Interviewer: The site on this chitinase from Tetranychus urticae features a helical phenylalanine, which several side chains of the starting nanobody gather around.

The target is: MNRKIGYDFNTFLNFLNHHAIIRHLDQIHVMAFHLRTNWTGFADIHSPLYPRSFDTFDEMTLNVRDGLKMWVDAGAPKNKLIVGVPFFGKSFTLKNPKKNTQKSPITQPGLGVAGNYSHEPGFLTYYEVYKLINFLSVHSGKWTRKWDAQGKAPYAFHKDQWVGYEDDESLAAKMEFIKNEGYGGAMIWSIG

The starting nanobody is: QVQLQESGGGLVQAGGSLRLSCAASGRTYFIVLMGWFRQAPGKEREFVAAITRDGRDIKYVDSVKGRFTISRDNSKNTVYLEMNSLKPEDTAVYYCGALVSTPGGSPSFKRERYWGQGTQVTVSS

Predicted complex (target, then binder):
């Protein structure tokens, strides 16, 4: 399944050329998340920092590093690029609870059970994820956390529920990346 | 606006070698990666190898690791697939693929795939 994830470059280029707009912008906010969805048919984190060895041809550049690189290659100065960081998780319902690693099959439509605050299937706020991962609930039980060492992001699962999210470790990795690459900063996005 | 032209296929004995080439033309600035796929009769097209525009990331399917090498000529928008230690199961039509990604609308990028016509590789036992 192909997903369109970017601007029409001809429209973008024409806009830049006609108005020299990049020179006049204070900041460009790059929302480098929602890079995986239930349409893939598999569970995965949605804002990996770097490519992973299991990424497919279509997925090799769907990560924060390469998303920002697209803007740099299009002529944006790094100091004007603000990296959007998702303060929410994307959740899925696994086809088989025993197959719960990244790229495990999900049901159809495969969205996770809606959270009590967000009420949206497949979406959990940062608070909802923090609560599930760090505390037992009367209805949920204990979640198992895993770390994607290549993508620098966590995921967690319990029974047939699976969520890719952000925590202190992944945020620290993204902040270090922003600093080392010379990007203009980060912006927190709490609703997707 | 991207055209891909493969060359270098043919018939070779098991254990032999071939080098495939894929030249991209047209609006090649927008290509973010190029790669090779293959399709054997009665099977779906499968990924073989890919390389990013800047050469920083290279990926192979497990069955060809150590035998195939993908590379690119930075000046000519051309990628190569050096295939060594060929096996009969490598027999397929090999397609060059390119992924074009441009900035569009909100922070997402528009992505389009382009394919060549394919080149036959036949490995006899």
């Amino acid at each position: 399944m192909n997903r369109k994830i970017g601007y029409d470059f001809n429209t973008f280029l024409n806009f830049l050329n006609h108005h020299a707009i990049i020179r006049h912008l204070d900041q460009i906010h790059v929302m480098a998340f929602h890079l995986r969805t239930n349409w893939t048919g598999f569970a995965d984190i949605h804002s990996p920092l770097y490519p992973r060895s299991f990424d497919t041809f279509d997925e090799m550049t769907l990560n924060v590093r390469d998303g920002l690189k697209m803007w740099v290659d299009a002529g944006a100065p790094k100091n004007k690029l603000i990296v959007g960081v998702p303060f929410f998780g994307k959740s899925f319902t696994l086809k088989n609870p025993k197959k719960n690693t990244q790229k495990s099959p999900i049901t159809q439509p495969g969205l996770g059970v809606a959270g009590n605050y967000s009420h949206e299937p497949g979406f959990l706020t940062y608070y909802e994820v923090y609560k599930l991962i760090n505390f037992l609930s009367v209805h949920s039980g204990k979640w198992t956390r895993k770390w994607d060492a290549q993508g620098k992001a966590p995921y967690a699962f319990h029974k047939d529920q699976w969520v890719g999210y952000e925590d202190d470790e992944s945020l620290a990795a993204k902040m270090e990346f922003i600093k080392n690459e010379g990007y203009g900063g980060a912006m927190i996005w709490s609703i997707g | 606006q991207v055209q891909l032209q493969e060359s270098g296929g043919g018939l070779v004995q098991a254990g032999g070698s071939l080098r495939l080439s894929c030249a991209a033309s047209g609006r090649t600035y927008f290509i973010v990666l190029m790669g090779w796929f293959r399709q054997a009769p009665g099977k779906e097209r499968e990924f073989v190898a890919a390389i990013t525009r800047d050469g920083r990331d290279i990926k192979y399917v497990d069955s060809v690791k150590g035998r195939f090498t993908i590379s690119r000529d930075n000046s000519k928008n051309t990628v190569y697939l050096e295939m060594n230690s060929l096996k009969p199961e490598d027999t397929a039509v090999y397609y060059c693929g390119a992924l074009v990604s441009t900035p569009g609308g909100s922070p997402s990028f528009k992505r389009e795939r382009y394919w060549g016509q394919g080149t036959q590789v036949t490995v006899s036992s």

How should we read what follows?

Designer: All structures and binding outcomes here are computational predictions, not measured results. Numbering runs sequentially along each chain, not by an antibody scheme. Every edit is in the binder, and each mutant is built on, and compared with, the best design so far.

Interviewer: What does Met34→Phe + Pro107→Gly do?

Designer: It ranks better, and both edits are kept. Position 34 in CDR1 only grazes target Phe57 either way. In CDR3, Pro107 rests against target Met31, whereas glycine forms a backbone hydrogen bond with it. Glycine's flexibility and free amide NH may allow that, though neither edit is tested alone.

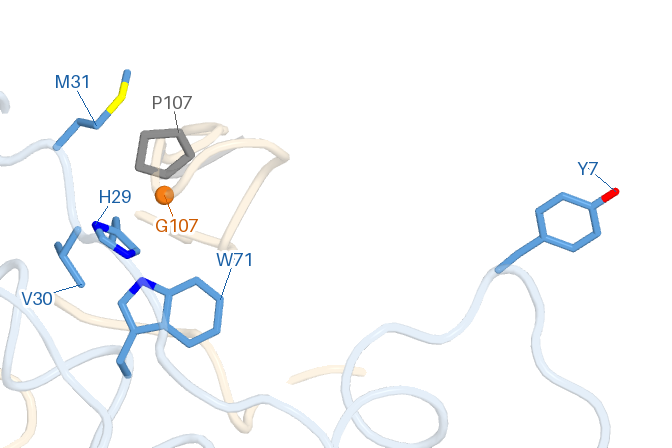
Pro107→Gly is shown near target Met31 and Trp71, with the old side chain gray, the new one orange and target residues blue. Each close-up shows one of several predicted models, with close polar atoms joined by dashes; the text follows the consensus of the predictions, so the two can differ.

Interviewer: And Leu33→Lys + Lys59→Ile?

Designer: That is a large predicted loss, with no reliable pose. Leu33 in CDR1 normally lies against target Phe57 and Met60, a greasy patch likely to resist a charge. Lys59 in CDR2 hydrogen-bonds to the backbone of target Ser53, which isoleucine's side chain cannot do. Either edit could be responsible.

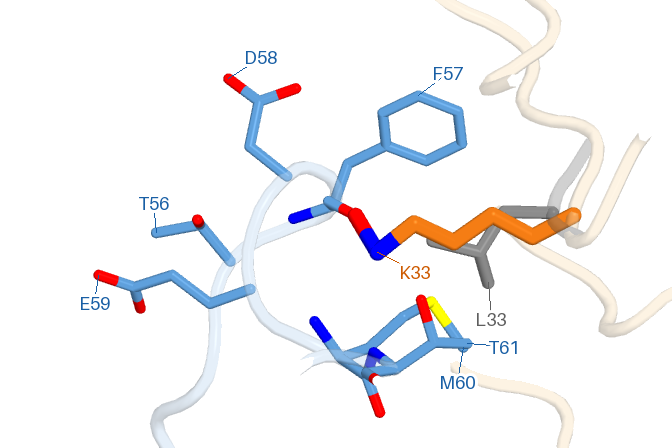
Leu33→Lys is shown with target Phe57, Asp58 and Met60.

Interviewer: How about Leu33→Arg + Arg56→Asn?

Designer: It scores far below the best design so far, and the model cannot place it confidently. Again a charge replaces the leucine at the hydrophobic patch. Arg56 in CDR2 leans on target Arg65 despite their like charges, so asparagine might ease repulsion but sacrifice packing.

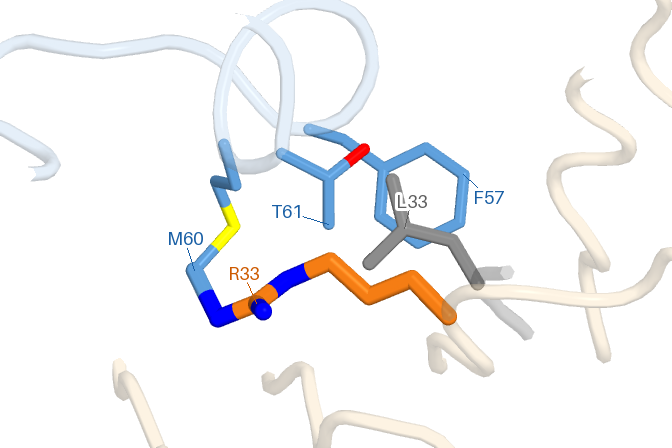
Leu33→Arg appears beside target Phe57, Met60 and Thr61.

Interviewer: What happens with Ala50→Thr + Ser101→His?

Designer: The pair is predicted to be very harmful, leaving no trustworthy pose. Ala50 in CDR2 sits against target Phe57 and Met60, and Ser101 in CDR3 against target Met70. Both replacements are larger, so crowding at either spot is plausible.

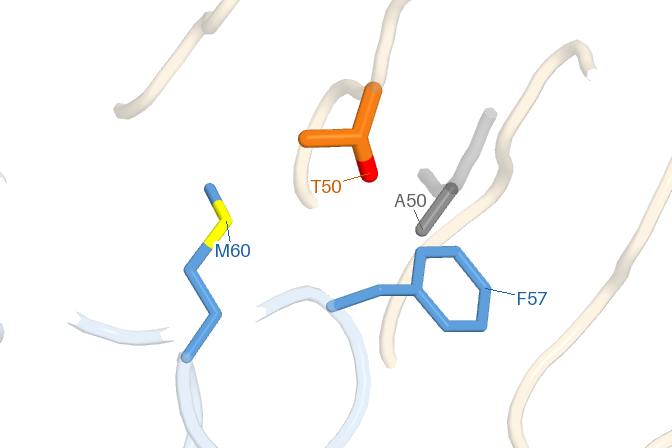
Ala50→Thr is drawn with target Phe57 and Met60.

Interviewer: Take Tyr29→Leu + Gly97→Asp.

Designer: This mutant ranks worse. Tyr29 in CDR1 contacts target Asn10, Asp73 and Ala74, hydrogen-bonding to the Asp73 backbone; leucine meets target Leu16 instead. At position 97 in CDR3, aspartate presses on target Phe57, which glycine only brushes. A carboxylate against that ring is probably unfavorable, but the two effects cannot be separated.

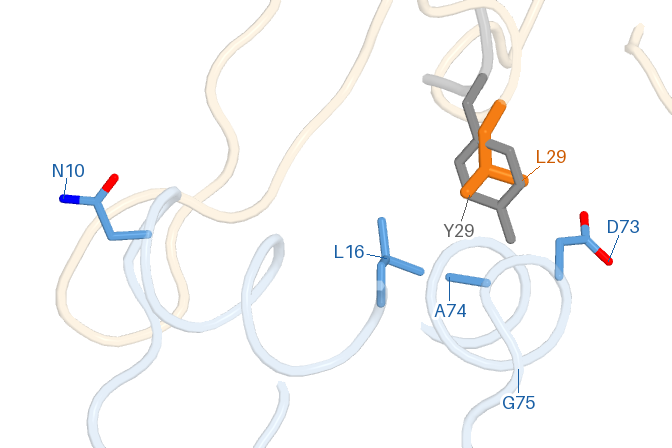
Tyr29→Leu is shown among target Asn10, Leu16, Asp73 and Ala74.

Interviewer: And Leu99→Tyr?

Designer: A predicted gain, so it carries forward. Leu99 in CDR3 touches target Phe57. Tyrosine keeps that contact and also packs against target Asp58 and hydrogen-bonds to it, while binder Phe30 picks up target Ala74. A ring tipped with a hydroxyl seems well suited to an aromatic residue beside an acid.

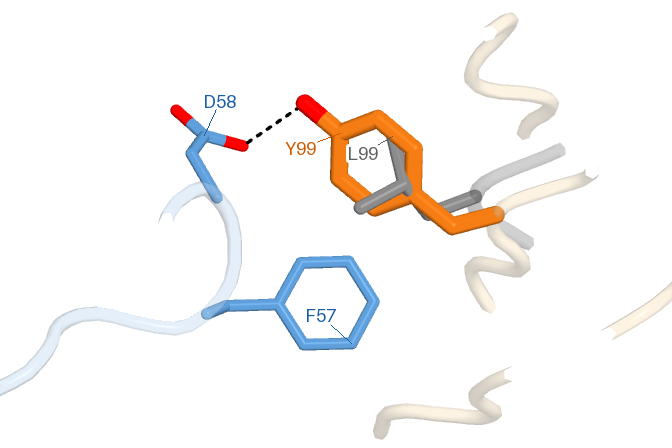
Leu99→Tyr appears with target Phe57 and Asp58.

Interviewer: What about Ile58→His?

Designer: It scores below the best design so far. Neither residue at this CDR2 position keeps a steady hold on the target, so the contacts do not explain why.

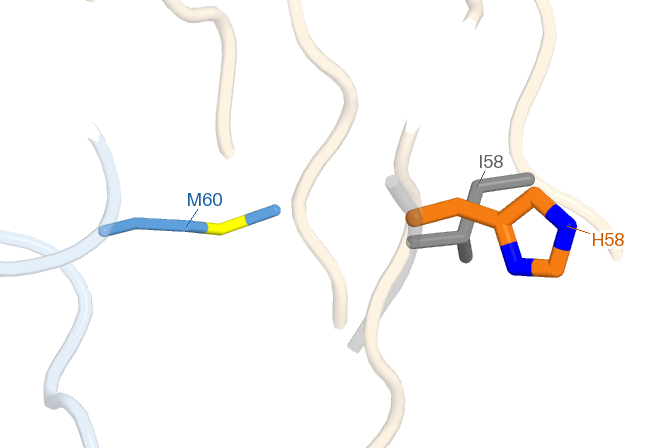
Ile58→His is drawn with target Met60.

Interviewer: How does Lys59→Ile + Arg111→Ser fare?

Designer: It ranks far worse, with no dependable pose. Lys59 hydrogen-bonds to the backbone of target Ser53 and Asp55 and lies along Met60. Arg111 in CDR3 bonds to target Thr61 and the Asp58 backbone, and rests on Leu62. Isoleucine lacks a side-chain donor and serine lacks reach, so both anchors are probably lost.

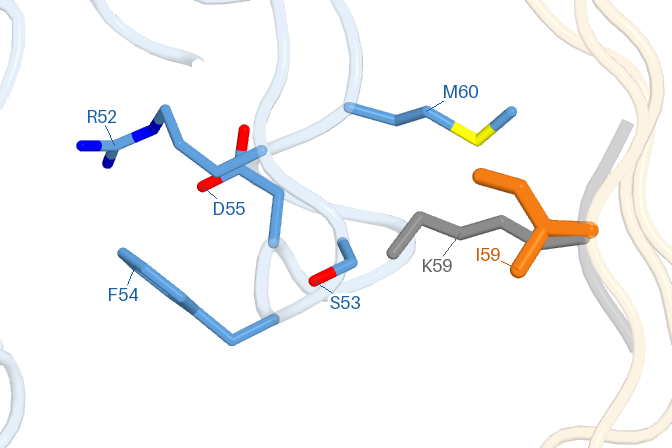
Lys59→Ile, with the mutant laid onto the earlier design's pose, is shown near target Ser53, Asp55 and Met60.

Interviewer: And Asp54→Arg?

Designer: This single edit brings a large predicted loss, and no convincing pose remains. Asp54 in CDR2 forms a salt bridge with target Lys69. Reversing the charge presumably turns attraction into repulsion.

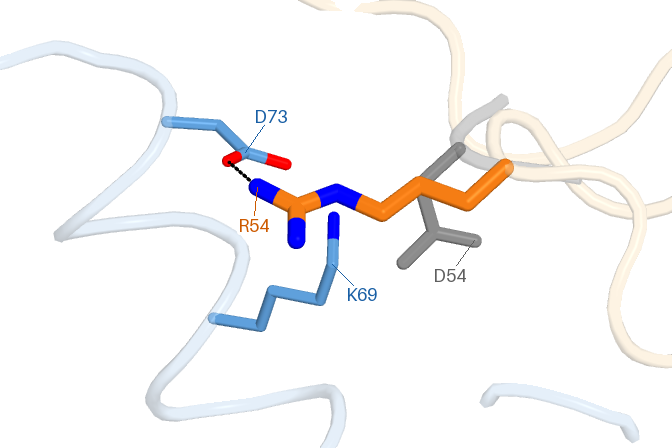
Asp54→Arg is shown with target Lys69 and Asp73.

Interviewer: What does Ser101→Asn do?

Designer: It is predicted to be harmless, but no improvement, so serine stays. Serine by now only skims target Met70, and asparagine skims both Met70 and Thr61. Binder Phe109 loses target Val30 and Gly67 with no evident net cost. A modest polar side chain apparently fits here.

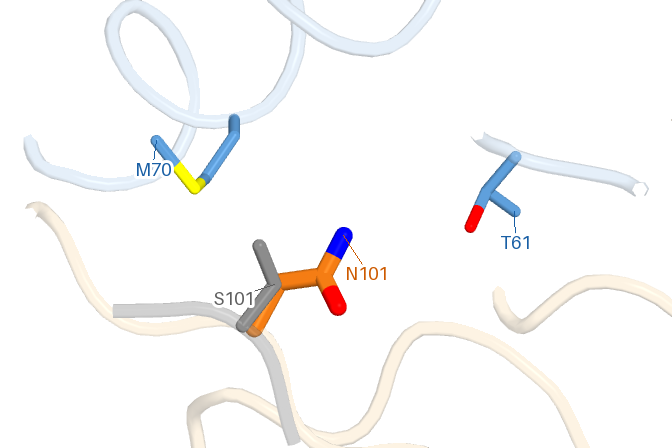
Ser101→Asn appears beside target Thr61 and Met70.

Interviewer: How about Tyr29→Phe + Gly105→Tyr?

Designer: It ranks about the same and is not kept. In this background Tyr29 makes only light contact with target Ala74, and phenylalanine settles more firmly against it. Position 105 in CDR3 has no lasting target contact either way. The tyrosine hydroxyl at 29 looks dispensable.

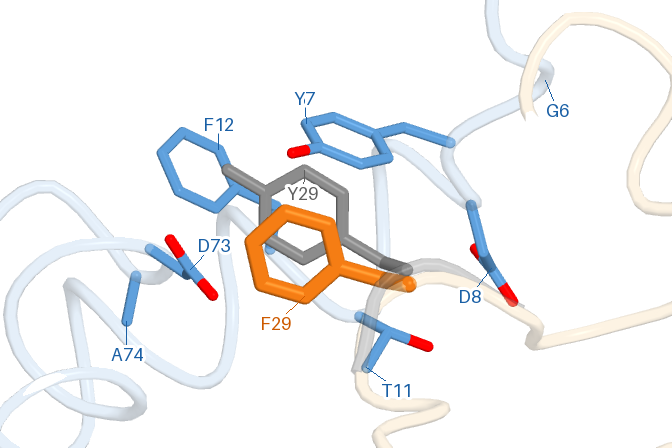
Tyr29→Phe is drawn near target Phe12, Asp73 and Ala74.

Interviewer: And Asp57→Ile + Ser108→Tyr?

Designer: The model predicts a heavy loss and cannot settle on a pose. Binder Asp57 in CDR2 pairs with target Arg65, although target Asp66 is also close, and isoleucine cannot make that salt bridge. Ser108 in CDR3 just reaches target Trp71, where tyrosine may be too bulky. Either could account for it.

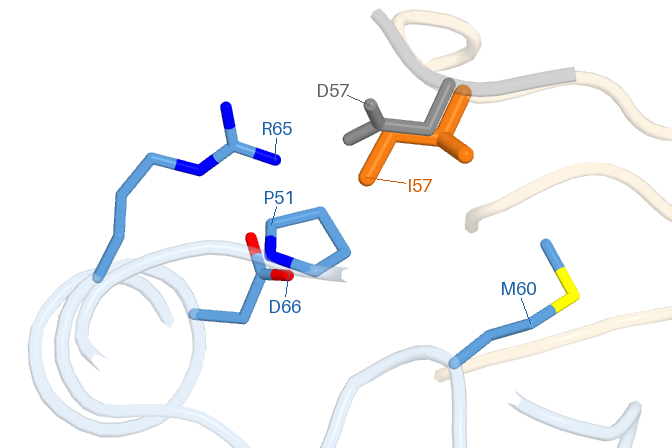
Asp57→Ile is shown with target Met60, Arg65 and Asp66.

Interviewer: What comes of Arg53→Lys + Ser101→Lys?

Designer: It scores far below the best design so far, without a credible pose. Arg53 in CDR2 has no stable target contact, though it could support its own loop. Ser101 is near target Met70, where a long, charged lysine may fit less easily than asparagine. That remains a guess, since both positions change.

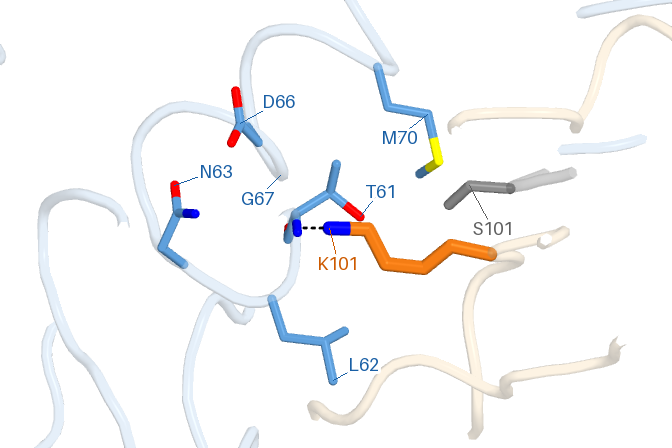
Ser101→Lys appears among target Thr61, Asp66 and Met70.

Interviewer: Consider Pro103→Ile + Phe109→Tyr.

Designer: The pair is predicted to be very harmful, and the pose shifts. Both original CDR3 residues lie against target Met70 and Trp71, with Phe109 also reaching Val30 and Gly67. Isoleucine instead meets target Ala32, Leu35 and Gly67, and tyrosine meets Leu35 and Leu62. Binder Val32 takes up Met70. Losing proline's rigidity or adding a hydroxyl among hydrophobic residues may unseat the loop.

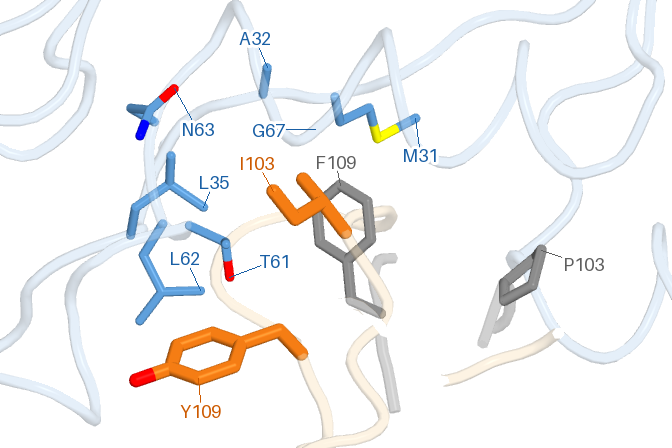
Pro103→Ile + Phe109→Tyr is shown with target Ala32, Leu35, Leu62 and Gly67, the old binder laid onto the new pose.

Interviewer: And Tyr29→Val + Gly105→Ala?

Designer: The predicted outcome is level, and the edits are left behind. Valine brushes target Asp73 instead of Ala74, and position 105 still makes no steady contact. Since position 29 can do without a ring here, the earlier loss with leucine may owe more to its partner, Gly97→Asp.

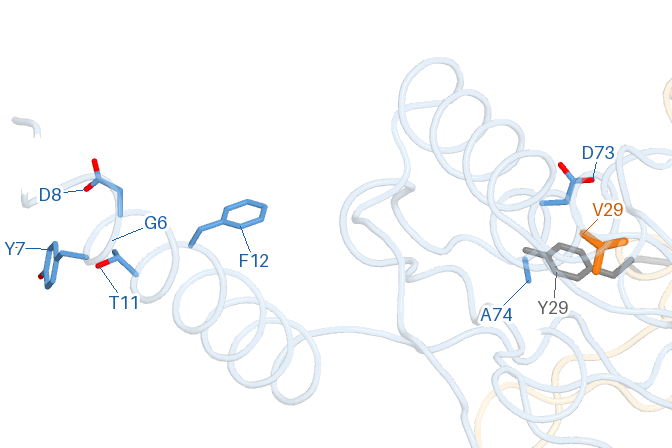
Tyr29→Val is drawn near target Phe12, Asp73 and Ala74.

Interviewer: What about Gly104→Glu + Lys110→Thr?

Designer: It ranks better, and both CDR3 edits are kept. Position 104 only grazes target Trp71 before and after, and 110 stays out of steady contact. The pose shifts, with binder Phe109 exchanging target Val30, Gly67 and Trp71 for Leu35 and Leu62. The edits may act through loop shape or reduced positive charge, but their own contacts offer no explanation.

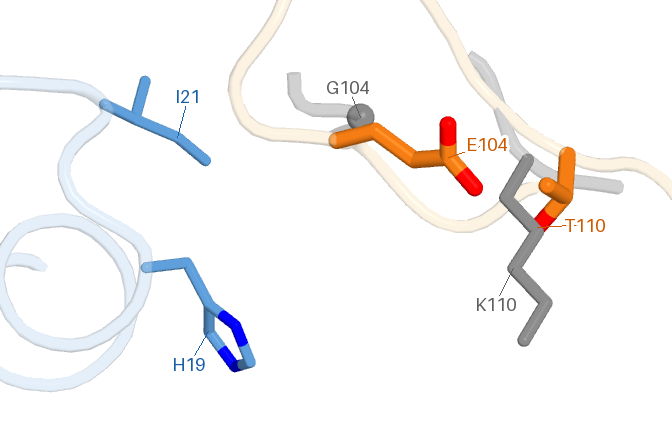
Gly104→Glu + Lys110→Thr is shown with target His19 and Ile21.

Interviewer: Which design comes out best overall?

Designer: That one, combining Met34→Phe + Leu99→Tyr + Gly104→Glu + Pro107→Gly + Lys110→Thr. It ranks far better than the start, with a confidently predicted interface.

Its sequence is: QVQLQESGGGLVQAGGSLRLSCAASGRTYFIVLFGWFRQAPGKEREFVAAITRDGRDIKYVDSVKGRFTISRDNSKNTVYLEMNSLKPEDTAVYYCGAYVSTPEGSGSFTRERYWGQGTQVTVSS

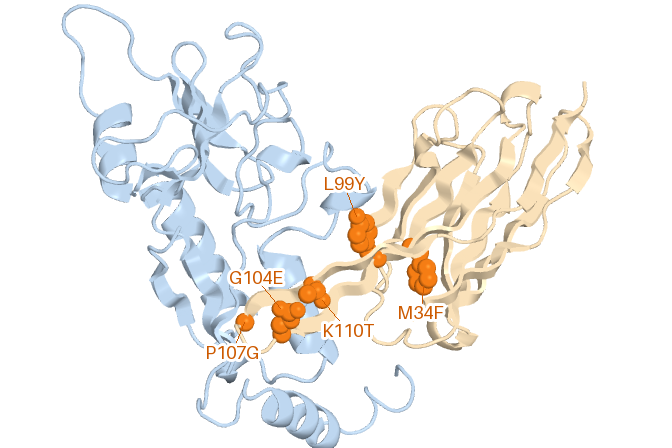
The whole final complex is shown with the target pale blue, the binder pale orange and side chains that differ from the start as orange spheres.

Interviewer: So what does this target want from a binder?

Designer: The predictions favor a hydrophobic cradle for target Phe57, built from binder Leu33, Phe37, Phe47 and a small Ala50, with Leu33 and Ala50 also covering target Met60. Tyr99 adds a ring and a hydrogen bond to target Asp58.

Around that core, they favor binder Asp54 opposite target Lys69, binder Asp57 opposite target Arg65, and binder Arg113 opposite target Asp58. Long donors at binder Lys59 and Arg111 reach the target backbone. In CDR3, Pro103 and Phe109 cover the hydrophobic surface around target Met70, and Gly107 bonds to the Met31 backbone. Binder positions 29 and 105 appear more forgiving.

The clearest thing to avoid is a positive charge at binder 54, and histidine at 58 is also disfavored. On the weaker evidence of paired edits, the predictions argue against charges beside target Phe57, extra bulk at binder 50 or 108, histidine or lysine at 101, and stripping away the polar anchors.